Ranking single edits in a minibinder against 1,4-dihydroxy-2-naphthoyl-CoA synthase

The target was 1,4-dihydroxy-2-naphthoyl-CoA synthase from Pseudonocardiaceae: MAYMCDFTISSDRSVFGQNGPRVASTAEGWIVSHLWSVVGMKRAKEIWMLCRRHDAQQALQWSLVNSVVPADELDTEVRRWCDELLALSPTVLKLVKKSFDDSLAPVRKAQDRFKILDQVNPGFWTWGEQTEGASAFLEKRAPGFSPWR

The starting design was a minibinder of 93 residues: MTEEELRESFRLNRRYSRRVREAAGPDYVADFRLFQEAPGGLTMIVDLIRVEDLEGDEEPEHSPLLRVNMPADISVEKVRRFYEVILDRVRRL

This is the structural model for those sequences.
């Protein structure tokens, strides 16, 4: 989940996307909804509801990652970011980071995965859909979700 | 990367996680997490938080500091270099 870290540095060969809906895996509600603040509502729904995958340059354009470099330049790029952080006031950086983290706290409490799942399908864990998703993944085949539509 | 190279990378992750925790000292909690992502990339997450920000027995939610997305064919030696870069910077805290 590239957008959940403070900074993301990527090789130019990396691919980005969400795989949960492909395999009937659930995610925290606030993780799903937070993506809109990063890429906008239409792109967030495209990523989560269609599970489309995007290359590194598109991820950069959409602010999913901060930097894209050739793989052989990754260690130099990481070093540059680390040196910039170390040159700044550690207490001020701590305050800034805590301000970001605290802004999500109410959303995290309001959008708990199990609370939301209970509203959508309280029997999900015995429904069978998750078993099909997991089996298809392990067997390297396409899942068949029609029985649960 | 080969299965043996991947196992070596995870051994490096455990070793460097111990070293970074030692380098961070008693005032910080530091960690490296390493995992594969489909299709076939290797991801490192670096987390660093000051112990006094945990405020006793509280369970603060926080974002991890840094994510590095590496290609599937990255060499074990380059993975080791990433650990060394971060470890060297943590030692300067």
């Amino acid at each position: 989940m590239a957008y959940m870290c403070d900074f993301t540095i990527s090789s130019d060969r990396s691919v980005f996307g969400q795989n949960g809906p492909r395999v009937a895996s659930t995610a925290e509600g606030w993780i799903v909804s937070h993506l809109w603040s990063v890429v906008g509502m239409k792109r967030a729904k495209e990523i989560w509801m269609l599970c489309r995958r995007h290359d590194a340059q598109q991820a950069l354009q959409w602010s999913l990652v901060n930097s894209v470099v050739p793989a052989d330049e990754l260690d130099t790029e990481v070093r540059r970011w680390c040196d910039e952080l170390l040159a700044l006031s550690p207490t001020v950086l701590k305050l800034v980071k805590k301000s970001f983290d605290d802004s999500l706290a109410p959303v995290r409490k309001a959008q708990d995965r199990f609370k939301i799942l209970d509203q959508v399908n309280p029997g999900f864990w015995t429904w069978g859909e998750q078993t099909e998703g997991a089996s298809a993944f392990l067997e390297k085949r396409a899942p068949g979700f029609s029985p649960w539509r | 990367m080969t299965e043996e190279e991947l196992r070596e990378s995870f051994r490096l992750n455990r070793r460097y996680s111990r070293r970074v925790r030692e380098a961070a000292g008693p005032d910080y909690v530091a960690d490296f997490r390493l995992f594969q992502e489909a299709p076939g990339g290797l991801t490192m997450i670096v987390d660093l938080i000051r112990v006094e920000d945990l405020e006793g027995d509280e369970e603060p939610e926080h974002s991890p500091l840094l994510r590095v997305n590496m290609p599937a064919d990255i060499s074990v030696e380059k993975v080791r270099r990433f650990y060394e870069v971060i470890l060297d910077r943590v030692r300067r805290l």

At the site, the binder's third strand paired with a target strand through backbone hydrogen bonds to Phe7, Ile9 and Ser11. The binder's second helix lay along a target helix, from Leu74 to Leu86, and its loops reached target Arg13, Lys94, Lys97, Asp101 and Arg108. All structures and binding effects described here were predicted by computation, not measured. Each mutant carried one edit to the binder and was compared with the working design, the best sequence up to that point.

The first mutant changed arginine 67 to glycine and was far superior by the score. From the third strand, the arginine had rested against target Ala2, Cys5 and Thr8. Glycine gave up those contacts but kept the backbone hydrogen bonds to target Phe7 and Ile9, while binder Leu65 gained one to target Asp6 and binder Ile45 reached target Cys5. Glycine is usually a poor strand residue, so the likely explanation is that removing a bulky side chain let the two chains settle together. This mutant became the working design.

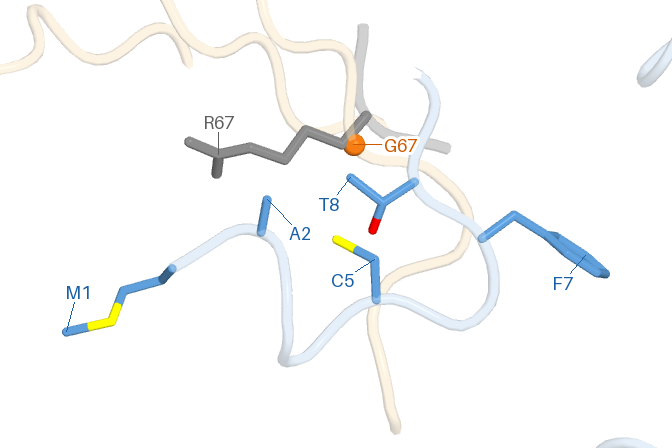
Arginine 67 to glycine near target Ala2, Cys5 and Thr8, with the old side chain gray, the new residue orange and target residues blue. Only one of the repeated predictions is pictured each time, with dashes for its possible hydrogen bonds; only those that persist from model to model count as bonds in the text.

Changing arginine 81 to glutamate, in the second helix, gave a mutant inferior by the score. The arginine had formed a salt bridge with target Asp75, and glutamate put a negative charge beside that same acid. Trading attraction for repulsion probably caused the drop, and Arg81 stayed.

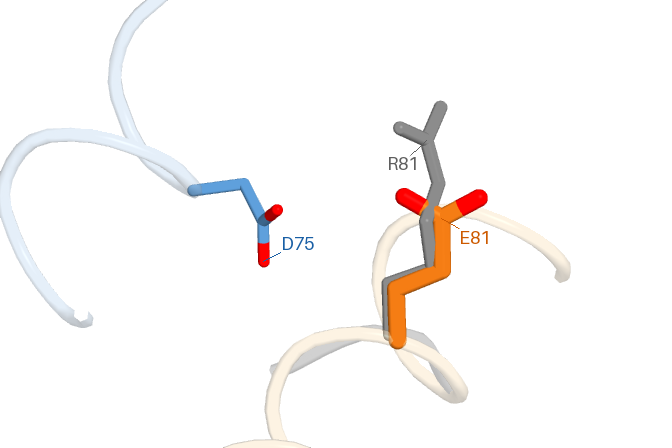
Arginine 81 to glutamate, with target Asp75.

The loop edit of glutamate 61 to tyrosine left the score about level. Glutamate had lain against target Ala105, Arg108 and Lys109, whereas the ring met target Asp101 and Arg108. One set of surface contacts seemed as useful as the other, and the edit was not kept.

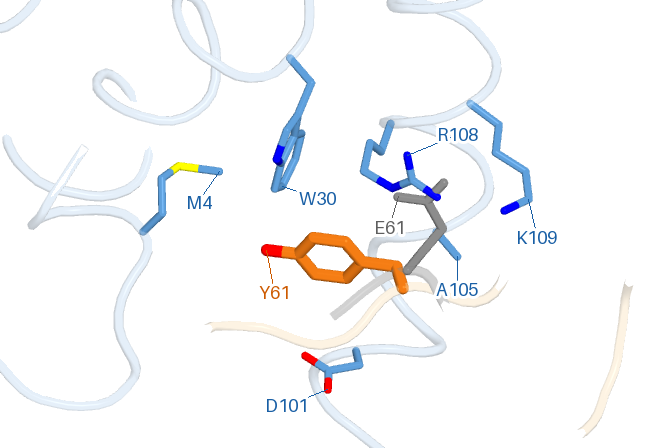
Glutamate 61 to tyrosine, with target Asp101, Ala105, Arg108 and Lys109.

Proline 71 to tyrosine was far inferior by the score. Just past the third strand, the proline had nestled against target Ser11, Arg13 and Ala71. The mutant could not be placed reliably on the target, so its contacts are unknown. This corner may need proline's compact shape or its rigid backbone.

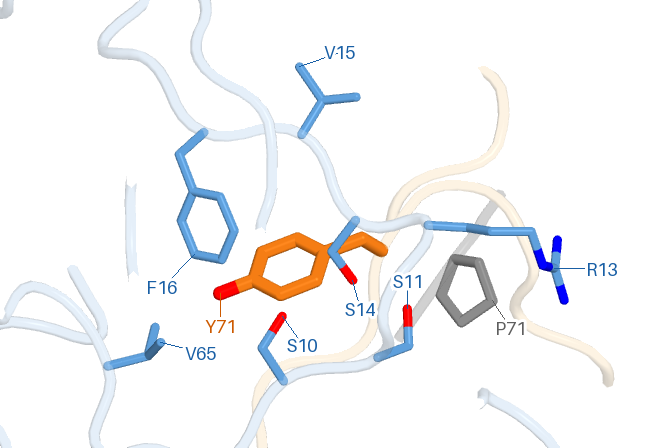
Proline 71 to tyrosine, with the mutant laid onto the earlier design's pose near target Ser11, Arg13 and Phe16.

By the score, isoleucine 86 to tyrosine was far inferior to the working design. This helix residue had only grazed target Val78 and Cys82, and tyrosine found no consistent contact with the target. Those contacts do not explain so large a loss, though the ring may have disturbed the packing of the binder's own helix.

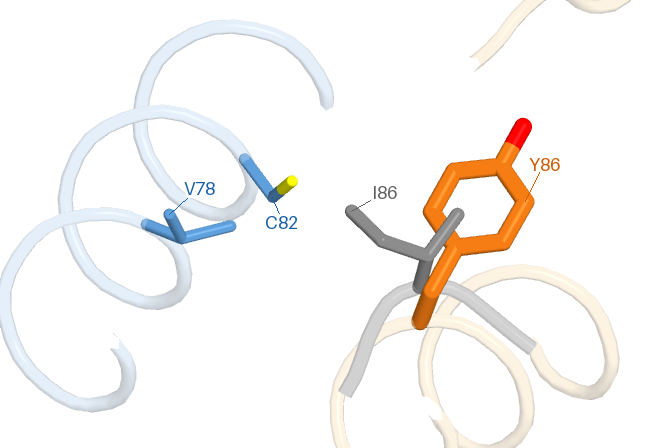
Isoleucine 86 to tyrosine, with target Val78 and Cys82.

The mutant carrying serine 63 to glutamate was inferior by the score. In the loop before the third strand, the serine's backbone had hydrogen-bonded to target Lys97 and Asp101. Glutamate touched target Met4 and formed a salt bridge with target Arg108, but lost the bond to Asp101. A longer, acidic side chain may have sat poorly near that acid, outweighing the new charge pair.

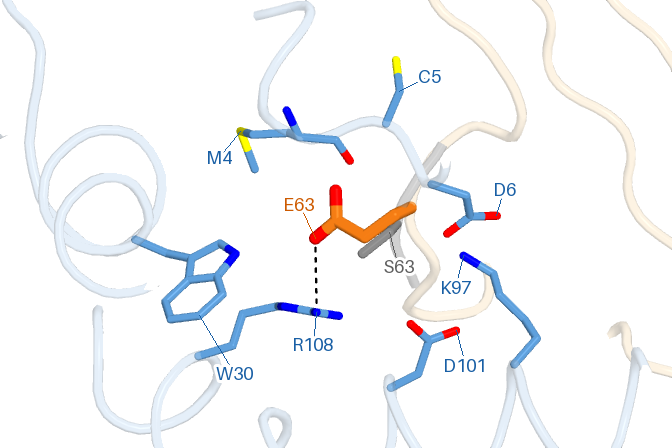
Serine 63 to glutamate, with target Met4, Lys97, Asp101 and Arg108.

In the second helix, phenylalanine 82 to valine proved superior by the score. Both side chains contacted target Leu74 and Asp75, but with valine, binder Arg81 and Val85 gained packing against target Asp75, and Val85 also reached target Val78. The smaller hydrophobic residue probably let the helices fit more closely. The working design now carried Gly67 and Val82.

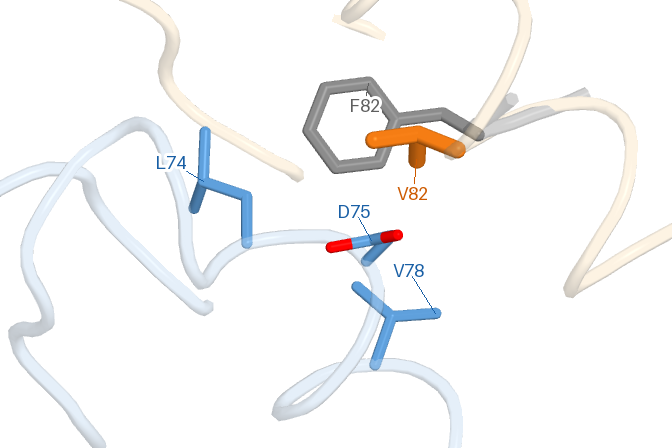
Phenylalanine 82 to valine, with target Leu74, Asp75 and Val78.

Serine 63 to alanine was about equal by the score, and serine was retained. Alanine lost the side-chain hydrogen bonds to target Asp6, Lys97 and Asp101 while preserving the backbone bonds to the latter two. The hydroxyl apparently added little, as can happen when water offers a polar group equally good partners.

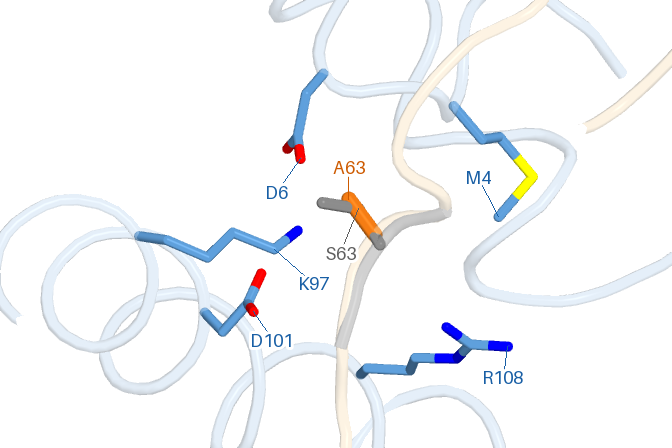
Serine 63 to alanine, with target Asp6, Lys97 and Asp101.

Changing proline 39 to aspartate made no clear difference to the score. This loop proline had touched target Val15, Gly17 and Arg53, and aspartate kept only the contact with Val15. The other two seemed dispensable, but the working design stayed as it was.

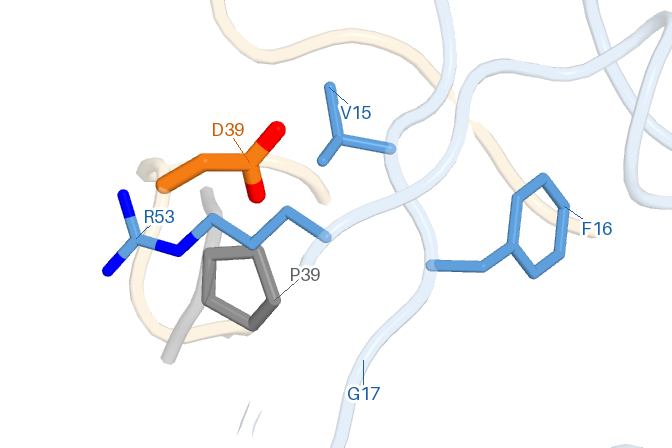
Proline 39 to aspartate, with target Val15, Gly17 and Arg53.

In the second strand, arginine 50 to proline scored on a par with the working design. Proline still touched target Lys94 and removed a positive charge from beside it, but binder Leu65 lost its backbone bond to target Asp6, as did binder His62 to target Arg108. Any relief from repulsion may have been small or offset, and the edit was set aside.

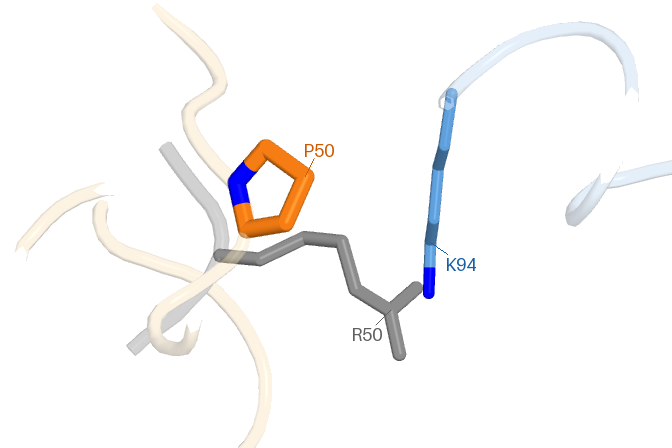
Arginine 50 to proline, with target Lys94.

Valine 82 to tyrosine came out inferior by the score. Tyrosine met target Leu74 and Asp75 just as valine had, while farther away binder Arg50 lost contact with target Lys94 and binder Glu61 with target Ala105. Together with the phenylalanine result, this suggested that an aromatic ring was too bulky between the helices.

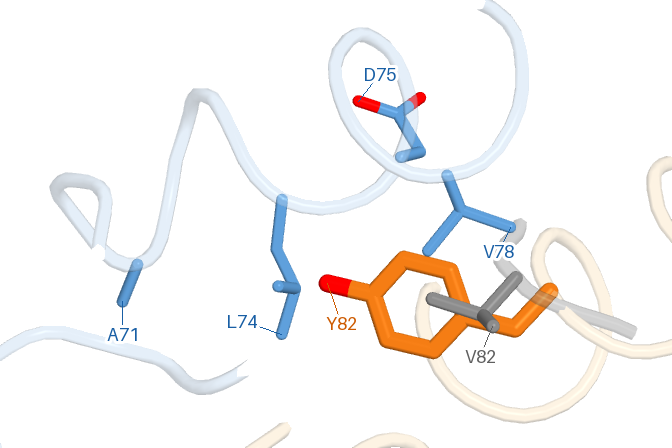
Valine 82 to tyrosine, with target Ala71, Leu74, Asp75 and Val78.

With serine 63 to threonine, the score was essentially unchanged, and serine stayed. Threonine kept side-chain hydrogen bonds to target Asp6 and Lys97, lost the one to target Asp101 and touched target Met4. Like alanine and unlike glutamate, it preserved both backbone bonds, which suggested that a small residue was enough to hold the loop in place.

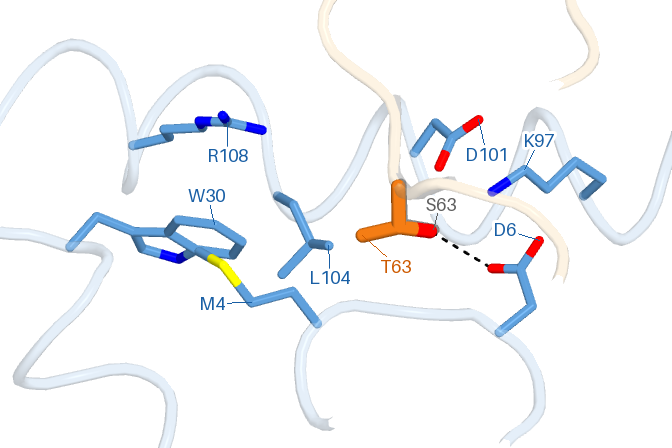
Serine 63 to threonine, with target Met4, Asp6, Lys97 and Asp101.

Arginine 89 to glutamate, late in the second helix, was comparable by the score and was not adopted. Arginine had paired with target Asp83 while sitting near the like charge of target Arg79. Glutamate reversed that arrangement and still lay against target Cys82 and Leu86. With both charges on this patch, either residue met one attraction and one repulsion, which plausibly explains the tie.

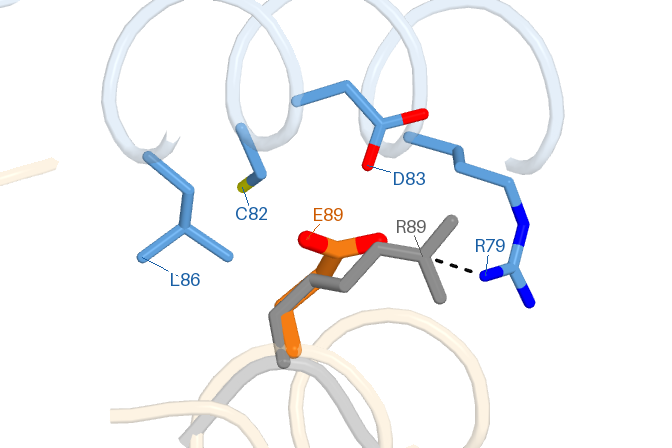
Arginine 89 to glutamate, with target Arg79, Cys82, Asp83 and Leu86.

The strand edit of asparagine 69 to glutamate roughly matched the working design by the score. Glutamate preserved the backbone bonds to target Ile9, Ser11 and Ser14 and the packing against target Ser10 and Phe16, adding a contact with target Ala2. The backbone appeared to do most of the work here, and asparagine remained.

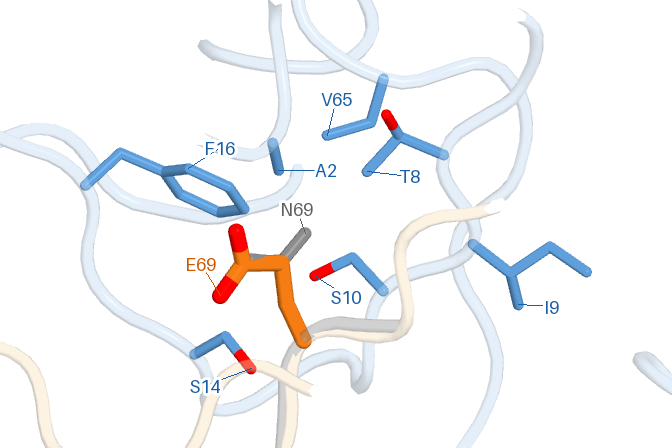
Asparagine 69 to glutamate, with target Ala2, Ile9, Ser10, Ser14 and Phe16.

Changing proline 64 to valine produced a mutant inferior by the score. At the entrance to the third strand, proline had rested on target Cys5 and made a backbone hydrogen bond with target Asp6. Valine only brushed target Asp6, Phe7 and Lys97. Proline's ring restricts the backbone, and it probably held this segment in a shape suited to pairing.

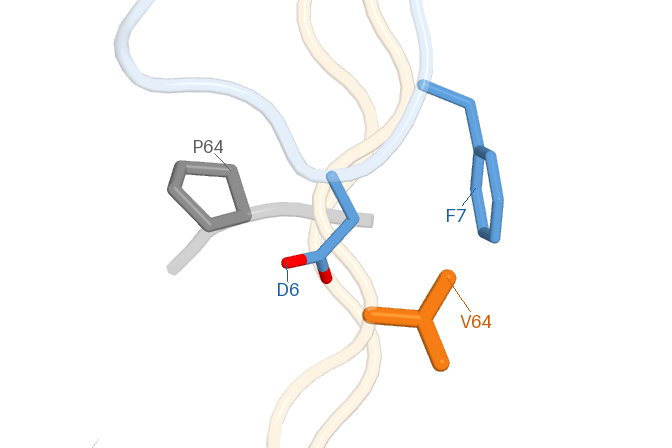
Proline 64 to valine, with the old binder laid onto the new pose near target Asp6 and Phe7.

Leucine 65 to glutamine, in the third strand, was inferior by the score. The backbone bonds to target Asp6 and Phe7 survived, but the packing against Phe7 disappeared. A polar amide was presumably a poor substitute for leucine beside an aromatic ring, even with an added hydrogen bond to Asp6.

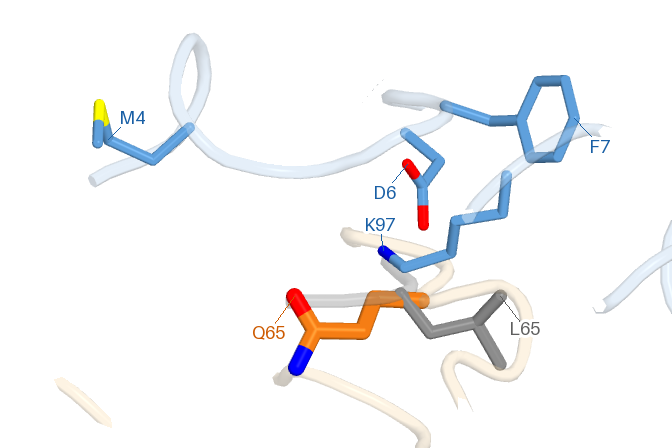
Leucine 65 to glutamine, with target Met4, Asp6, Phe7 and Lys97.

Judged by the score, proline 64 to leucine was inferior. Leucine leaned on target Phe7 but gave up the contact with target Cys5 and the backbone bond to target Asp6, and binder Glu61 lost its salt bridge to target Arg108. As with valine, hydrophobic bulk did not appear to replace proline's geometry.

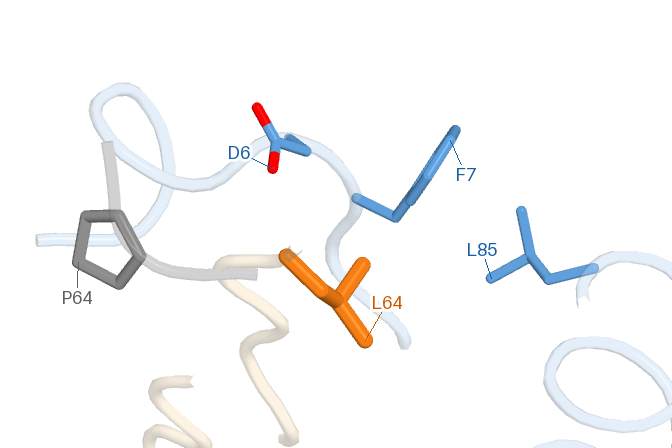
Proline 64 to leucine, with the old binder laid onto the new pose near target Asp6, Phe7 and Leu85.

Arginine 50 to asparagine was about even by the score and was not carried forward. Asparagine kept the contact with target Lys94 without the like charge, and binder Tyr28 also reached that lysine, while several loop contacts fell away. Since neither neutral replacement helped, the apparent repulsion was probably a minor burden.

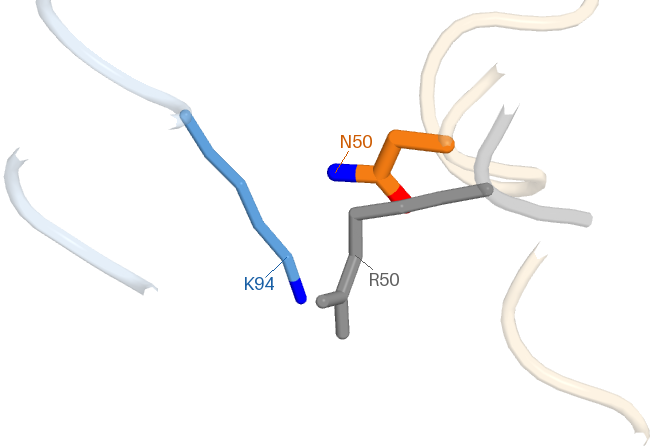
Arginine 50 to asparagine, with target Lys94.

The best design overall combined arginine 67 to glycine with phenylalanine 82 to valine. It was far superior to the start by the score, and its interface was predicted with confidence.

Its sequence was: MTEEELRESFRLNRRYSRRVREAAGPDYVADFRLFQEAPGGLTMIVDLIRVEDLEGDEEPEHSPLLGVNMPADISVEKVRRVYEVILDRVRRL

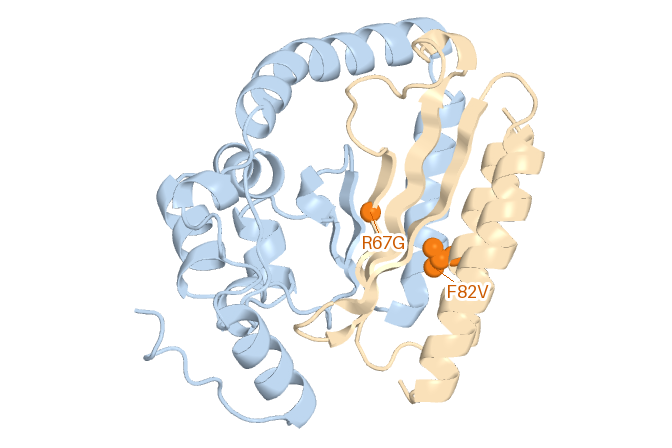
The whole final complex, with the target pale blue, the binder pale orange and the changed positions, 67 and 82, as orange spheres.

For this target, the predictions favor a binder strand paired closely with target Asp6 through Ser11. Along that stretch of the binder, they favor proline at 64 and 71, a hydrophobic leucine at 65 against target Phe7, and glycine over a long arginine at 67. Binder position 63 appears to need only a small side chain that preserves the backbone bonds to target Lys97 and Asp101. On the binder's helix, the preferred residues are a compact valine at 82, isoleucine at 86 and a positive charge at 81 facing target Asp75.

The predictions argue against aromatic rings at binder position 82, tyrosine at 71 or 86, glutamate at 63 or 81, glutamine at 65, and valine or leucine at 64. Binder positions 39, 50, 61, 69 and 89 tolerated the replacements tried without benefit. Both gains in predicted binding came from smaller side chains whose neighbors then made more contact with the target, so it is worth checking such an interface for excess bulk before adding to it.